Researcher: The target is the phosphate transport system regulatory protein PhoU from Sphingomonas: MTDDPLLLRLGQELDYARRMLDAMGDDLCSDPAVVMRHETALQTVDIAGQMLGHIATVIRSSRREEAVELIGMGDLKARLTRRSLG

The starting antibody Fv is: VH: QVQLQESGPGLVAPSQSLSITCTVSGFLLSTSTINWVRQPPGKGLEWLGMIDYEGDESYNSALKSRLSISKDNSKSQVFLKMNSLHTDDTARYYCARFRHNSLNYWGQGTTVTVSS VL: DIVLTQSPASLSASVGETVTITCRASGNILDAIAWYQQKQGKSPQLLVYYATLLEDGVPSRFSGSGSGTQYSLKINSLQPDDFGSYYCQHYYDKSATFGGGTKLEIK

A model of the two together, with the target as the first chain:
Amino acid sequence: MTDDPLLLRLGQELDYARRMLDAMGDDLCSDPAVVMRHETALQTVDIAGQMLGHIATVIRSSRREEAVELIGMGDLKARLTRRSLG
Amino acid sequence: QVQLQESGPGLVAPSQSLSITCTVSGFLLSTSTINWVRQPPGKGLEWLGMIDYEGDESYNSALKSRLSISKDNSKSQVFLKMNSLHTDDTARYYCARFRHNSLNYWGQGTTVTVSS
Amino acid sequence: DIVLTQSPASLSASVGETVTITCRASGNILDAIAWYQQKQGKSPQLLVYYATLLEDGVPSRFSGSGSGTQYSLKINSLQPDDFGSYYCQHYYDKSATFGGGTKLEIK
Repeated sequence: MTDDPLLLRLGQELDYARRMLDAMGDDLCSDPAVVMRHETALQTVDIAGQMLGHIATVIRSSRREEAVELIGMGDLKARLTRRSLG
Repeated sequence: QVQLQESGPGLVAPSQSLSITCTVSGFLLSTSTINWVRQPPGKGLEWLGMIDYEGDESYNSALKSRLSISKDNSKSQVFLKMNSLHTDDTARYYCARFRHNSLNYWGQGTTVTVSS
Repeated sequence: DIVLTQSPASLSASVGETVTITCRASGNILDAIAWYQQKQGKSPQLLVYYATLLEDGVPSRFSGSGSGTQYSLKINSLQPDDFGSYYCQHYYDKSATFGGGTKLEIK
């Protein structure tokens, strides 16, 4: 992990936000009627939470560019490695 | 509540195929990555493979020729198939949800015995 | 391919003792390591992810540490409920590997 205290705290806040979204998603997905009516919104919440967690991990890393290569979310990994915009 | 449940055949003969279904609830399969892990009796955990939320598959290189993983998002189900079974494939088979470079929810597992 | 070498394979300890389990990677894994506890007859449970972060609900007497190729799980003040097996795990892109496990038995 990095030894920069601000980057560590930023990573912690991102992970806290991720935990809030995970908890909300878990609660709402326990109701089949909510899932049926709001599936796309729940998908967005779930993906956003996962993105926050991976970003938090990269921010806390001492070797951030290499840490990006460990990300399993293909779209996020591609955006963070930015070899092309087109 | 996040839940994963494995369902399999219990007993299978050698040379046959194994099919296990992982049914998930309390989260969206369409945004999730699911891993398969097995544990032979009295032994450690062995990673088998995964299917990610985009439908990409990856497998343990030693077992890749015998494995396939697929899913049906509309049924909230992930499927593991293993061909050409032998007695060393006797194990408890788990599905688990992947988050943040870890497996944060596991099913209870299903035991598969390969015996003639 | 990364290989995880976990040690010891088995360990006997008394309630109240502190134990450390080690996981060595064949290459730099950049803190991408998780630790699991498996009690007899049950599914594995996540304890620690990204080398040092505790999963929600895990007692603070569990801690993870390390960097590069050397990582450890420490259990302070062992409780009766802590006996079972422990596994380290590395996730690499779309692939994962487990350590061989450590069986922690009551002395």

Where does it sit?

Modeller: Mostly on helices. The heavy chain covers target Leu42 to Gln50, and the light chain lies against target Arg63 to Leu70. Salt bridges join heavy-chain Arg99 to target Asp46, light-chain Asp56 to target Arg19, and light-chain Asp93 to target Lys77. Numbering is sequential along each chain. All structures and outcomes here are computed predictions, untested by experiment.

Researcher: What about glutamine in place of heavy-chain His100, in CDR-H3? The histidine hydrogen-bonds to target Arg18 and packs against it and Gln50.

Modeller: That candidate comes out ahead in the prediction and becomes the reference, the design to beat. Glutamine rests against target Arg18 and Gly53, without the hydrogen bond. A flexible, neutral side chain may fit beside the arginine more easily than a rigid ring.

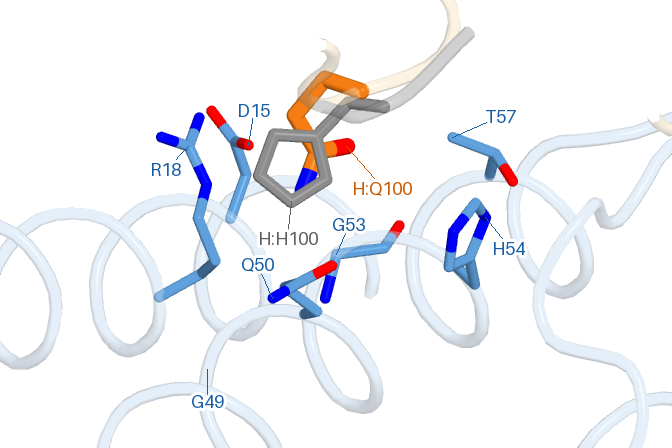
Glutamine (orange) in place of heavy-chain His100 (gray), with target residues in blue, including Arg18, Gln50 and Gly53. Dashes in these pictures mark polar contacts in a single prediction; the text goes by what most predictions agree on, which may be fewer bonds.

Researcher: And phenylalanine in place of light-chain Leu30? This CDR-L1 leucine lies against target Arg63, Glu66 and Leu70.

Modeller: The modelled interaction gets much weaker, so leucine stays. The ring keeps target Arg63 and Glu66 but misses Leu70, and light-chain Tyr50 loses its hydrogen bond to the backbone of target Thr57. A broad, flat side chain probably fits poorly against this helix.

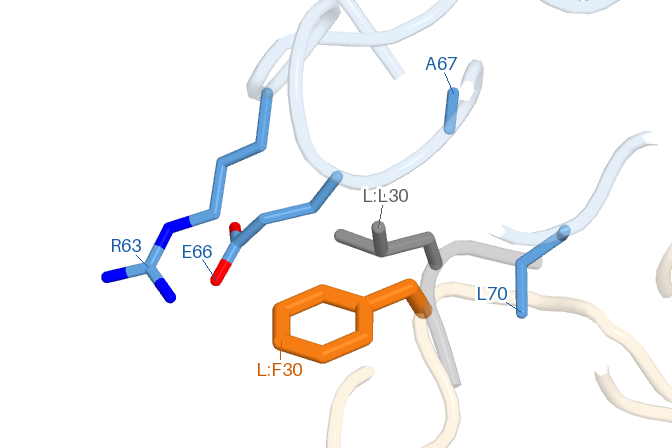
Phenylalanine in place of light-chain Leu30, with target Arg63, Glu66, Ala67 and Leu70.

Researcher: How does serine fare in place of light-chain Thr52, which touches target Met1 from CDR-L2?

Modeller: It is level with the reference by the score and is not kept. Serine trades that contact for a hydrogen bond to target Arg60, apparently an even exchange.

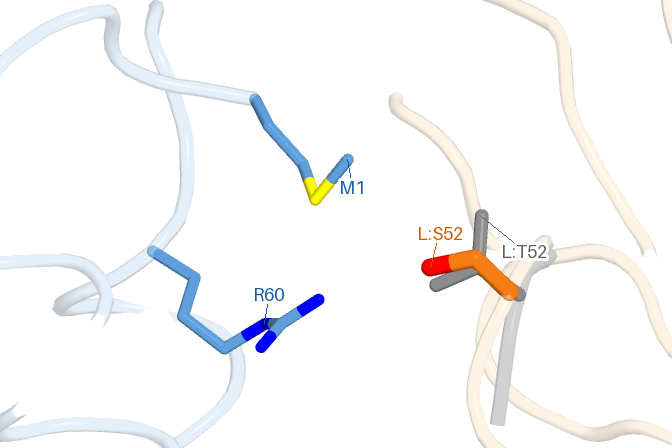
Serine in place of light-chain Thr52, with target Met1 and Arg60.

Researcher: Suppose isoleucine goes in place of light-chain Leu30, against target Arg63, Glu66 and Leu70.

Modeller: Predicted binding hardly moves, and leucine remains. Isoleucine holds target Glu66 and Leu70 but gives up Arg63. Light-chain Tyr50 loses its hydrogen bond here too, so that loss alone cannot explain the phenylalanine result. Aliphatic shape and contact with target Leu70 seem to matter more.

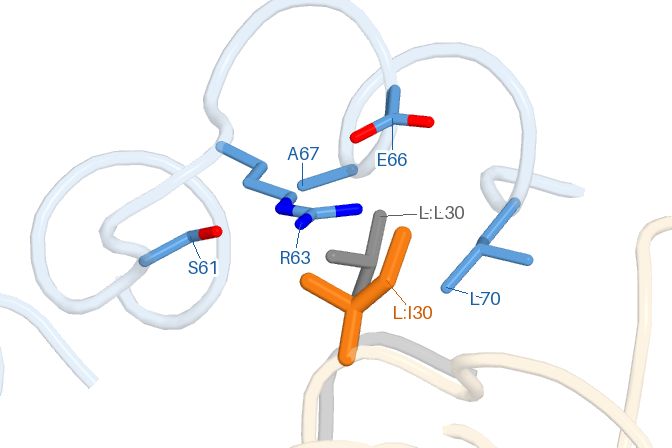
Isoleucine in place of light-chain Leu30, with target Arg63, Glu66, Ala67 and Leu70.

Researcher: In CDR-H1, heavy-chain Ser30 hydrogen-bonds to target Gln43. What does tyrosine do in its place?

Modeller: The change is computed to be neutral and is left out. Tyrosine leans on target Gln43 instead, and the packing may make up for the lost bond.

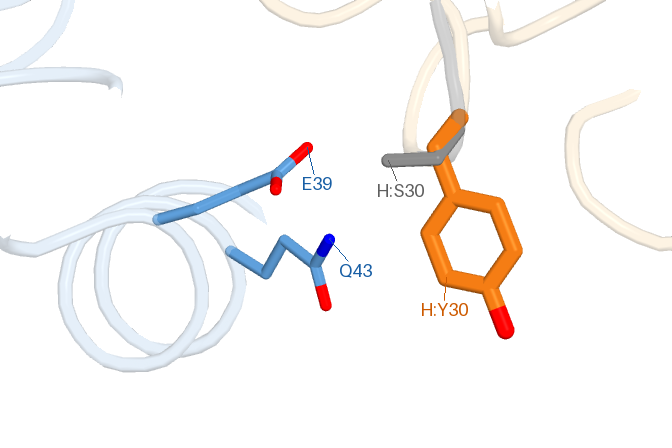
Tyrosine in place of heavy-chain Ser30, with target Glu39 and Gln43.

Researcher: What about tryptophan in place of heavy-chain Leu28, which sits against target Cys29, Leu42 and Gln43?

Modeller: It is predicted to boost binding, and this candidate is the new reference. Tryptophan keeps those neighbours and reaches target Glu39, packing on it and adding a hydrogen bond, which the indole NH can donate and leucine cannot. Elsewhere, heavy-chain Phe98 meets target His54 and Gly72, and heavy-chain Asn101 bonds to the backbone of target Leu70, while light-chain Tyr49 loses its bond to target Asp15. The gain may therefore be partly indirect.

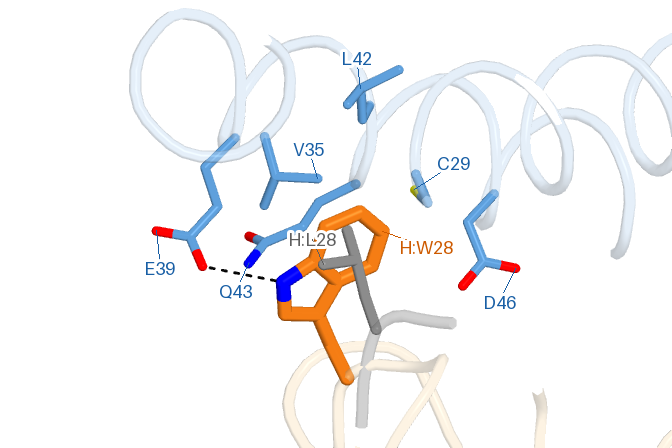
Tryptophan in place of heavy-chain Leu28, with target Cys29, Glu39, Leu42 and Gln43.

Researcher: Light-chain Asp31 hydrogen-bonds to the backbone of target Met1. What if glutamate takes its place?

Modeller: The modelled interaction is about as strong as before, so aspartate stays. Glutamate makes the same bond, and the target's chain end can probably accommodate either length. Heavy-chain Thr31 stops packing on target Asp46, at no evident cost.

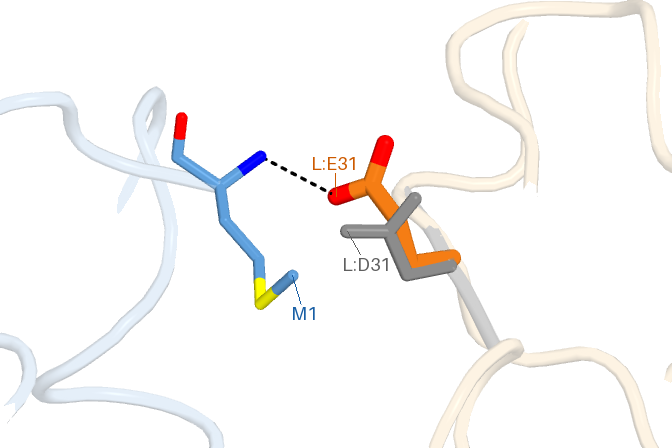
Glutamate in place of light-chain Asp31, with target Met1.

Researcher: And proline in place of light-chain Asp93, in CDR-L3? The aspartate forms the salt bridge with target Lys77 and a backbone-to-backbone hydrogen bond with target Leu70.

Modeller: The prediction is a tie, and the reference stands. Proline, lacking both charge and a backbone NH, loses those interactions and simply packs on target Leu70. Heavy-chain Thr31 and Phe98 also lose packing with target Asp46 and His54, respectively. The contacts don't explain why this costs so little, but the salt bridge looks dispensable.

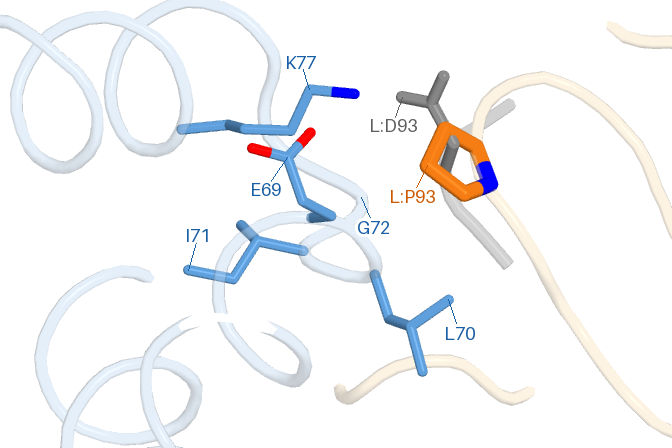
Proline in place of light-chain Asp93, with target Leu70 and Lys77.

Researcher: What happens with histidine back in place of heavy-chain Gln100, which rests on target Arg18 and Gly53?

Modeller: That is computed to be unfavorable, so glutamine is retained. Histidine regains the hydrogen bond to target Arg18 but does not contact Gly53. Both directions of the swap agree, suggesting that lying close to the helix at this glycine is worth more than the bond.

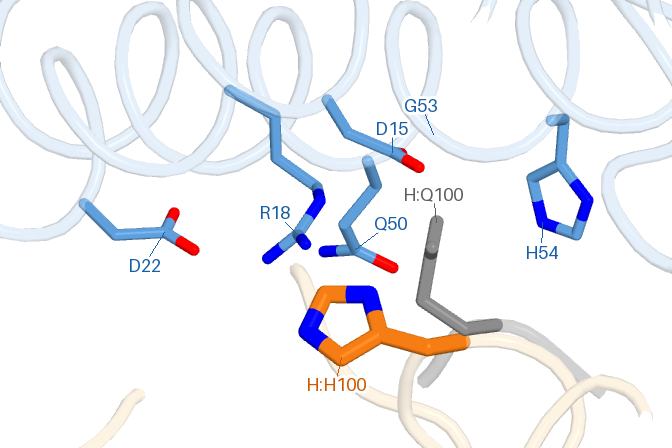
Histidine in place of heavy-chain Gln100, with target Arg18, Gln50 and Gly53.

Researcher: Light-chain Ile29 only grazes target Leu70. How does valine do in its place?

Modeller: It is neither superior nor inferior by the score, and is not adopted. Valine is just as marginal a contact, though light-chain Tyr92 now touches target Glu69. This position probably supports the loop more than the interface.

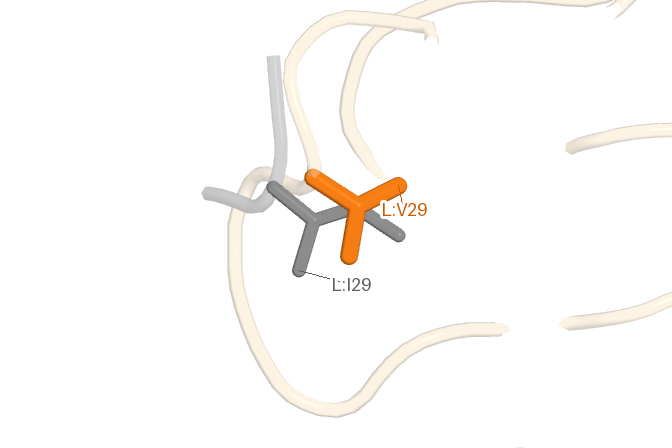
Valine in place of light-chain Ile29, with no target residue near enough to be drawn.

Researcher: Light-chain Ala32 also just brushes target Leu70. What about tyrosine in its place?

Modeller: The modelled interaction gets stronger, and the change joins the reference. Tyrosine packs against target Thr57, Ala67 and Leu70, likely filling a largely nonpolar space that a methyl group leaves open. Heavy-chain Asn101 also gains contact with target Ile71, while heavy-chain Thr31 loses its packing on target Asp46.

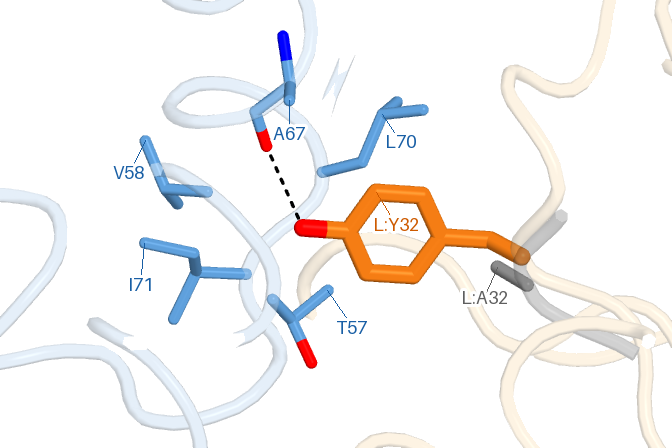
Tyrosine in place of light-chain Ala32, with target Thr57, Val58, Ala67, Leu70 and Ile71.

Researcher: Consider alanine in place of light-chain Asp31, the residue bonded to the backbone of target Met1.

Modeller: Predicted binding is essentially unchanged, and aspartate is kept. Alanine has no lasting contact with the target, while light-chain Tyr50 now packs on target Arg60 and light-chain Thr52 on target Met1. Either these compensate or the bond is worth little.

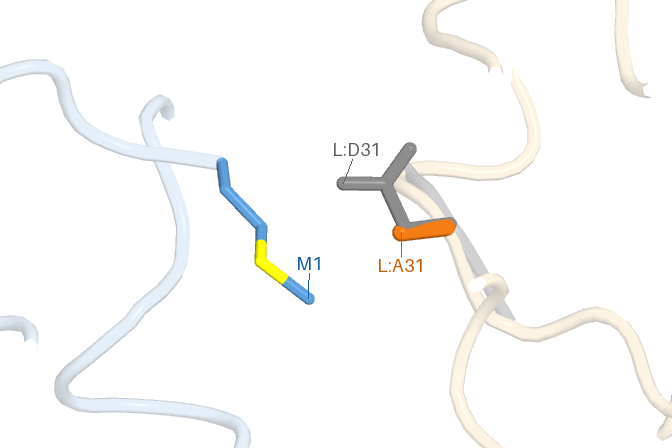
Alanine in place of light-chain Asp31, with target Met1.

Researcher: And glutamine in place of light-chain Thr52, which in this reference scarcely reaches target Met1?

Modeller: It comes out even in the prediction, so threonine stays. The longer side chain does pack on target Met1, but contact with a probably mobile chain end seems to add little.

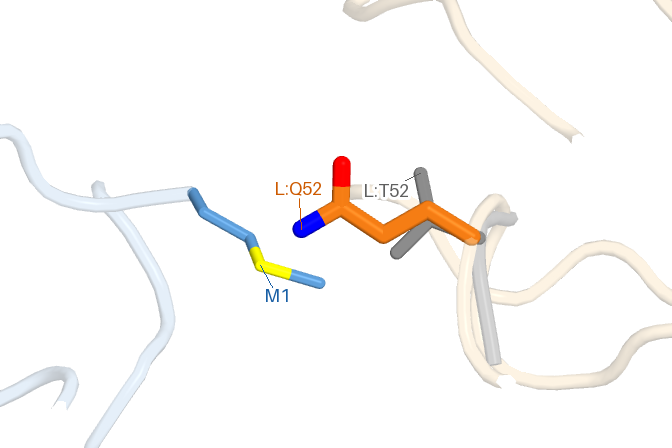
Glutamine in place of light-chain Thr52, with target Met1.

Researcher: Heavy-chain Phe98 lies against target His54 and Gly72. What does tyrosine do in its place?

Modeller: The computed effect is negligible, and phenylalanine remains. Tyrosine keeps the packing and adds a hydrogen bond to the backbone of target Gly72. Heavy-chain Asn101, however, loses its own bond to that backbone and its contact with target Ile71, so the effects may cancel.

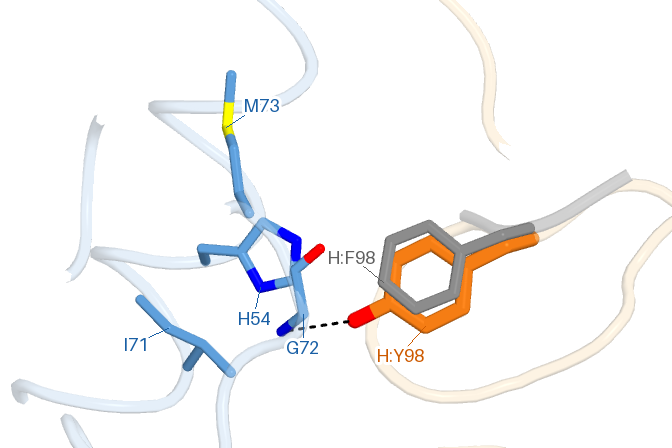
Tyrosine in place of heavy-chain Phe98, with target His54, Ile71 and Gly72.

Researcher: What about leucine back in place of heavy-chain Trp28, which covers target Cys29, Glu39, Leu42 and Gln43 and hydrogen-bonds to Glu39?

Modeller: The two are about equal by the score, and the reference keeps tryptophan. Leucine touches only target Leu42 and Gln43, while heavy-chain Thr31 recovers its packing on target Asp46. Tryptophan's earlier advantage may thus depend on the rest of the design, which now includes light-chain Tyr32. The contacts don't settle it.

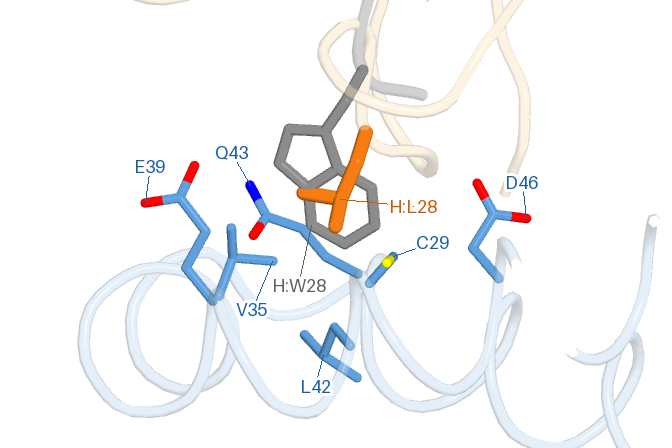
Leucine in place of heavy-chain Trp28, with target Cys29, Glu39, Leu42 and Gln43.

Researcher: Which design is best overall?

Modeller: The one with heavy-chain Trp28, heavy-chain Gln100 and light-chain Tyr32. It comes out far ahead of the start in the prediction, and its interface is modelled with confidence: VH: QVQLQESGPGLVAPSQSLSITCTVSGFWLSTSTINWVRQPPGKGLEWLGMIDYEGDESYNSALKSRLSISKDNSKSQVFLKMNSLHTDDTARYYCARFRQNSLNYWGQGTTVTVSS VL: DIVLTQSPASLSASVGETVTITCRASGNILDYIAWYQQKQGKSPQLLVYYATLLEDGVPSRFSGSGSGTQYSLKINSLQPDDFGSYYCQHYYDKSATFGGGTKLEIK

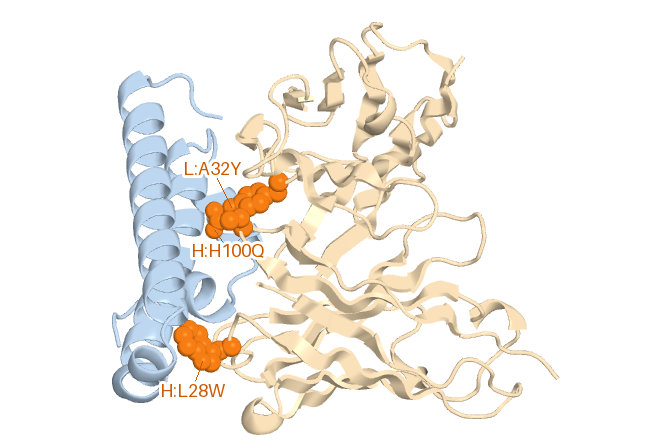
The whole final complex, with the target pale blue, the binder pale orange and the side chains that differ from the start as orange spheres.

Researcher: So what does this target want from a binder?

Modeller: The predictions favor close packing around target Thr57, Ala67 and Leu70, with tyrosine at light-chain 32 and leucine or isoleucine at light-chain 30. Beside target Arg18 and Gly53, they prefer glutamine at heavy-chain 100. Heavy-chain 28 suits a large hydrophobic residue over target Leu42, though tryptophan's edge over leucine is uncertain, and either phenylalanine or tyrosine serves at heavy-chain 98. The salt bridges to target Asp46 and Arg19 persist, but no candidate tests them.

The changes to avoid are phenylalanine at light-chain 30 and histidine at heavy-chain 100. Extra hydrogen bonds alone are not predicted to help reliably, and changes near target Met1 or Lys77 make little computed difference.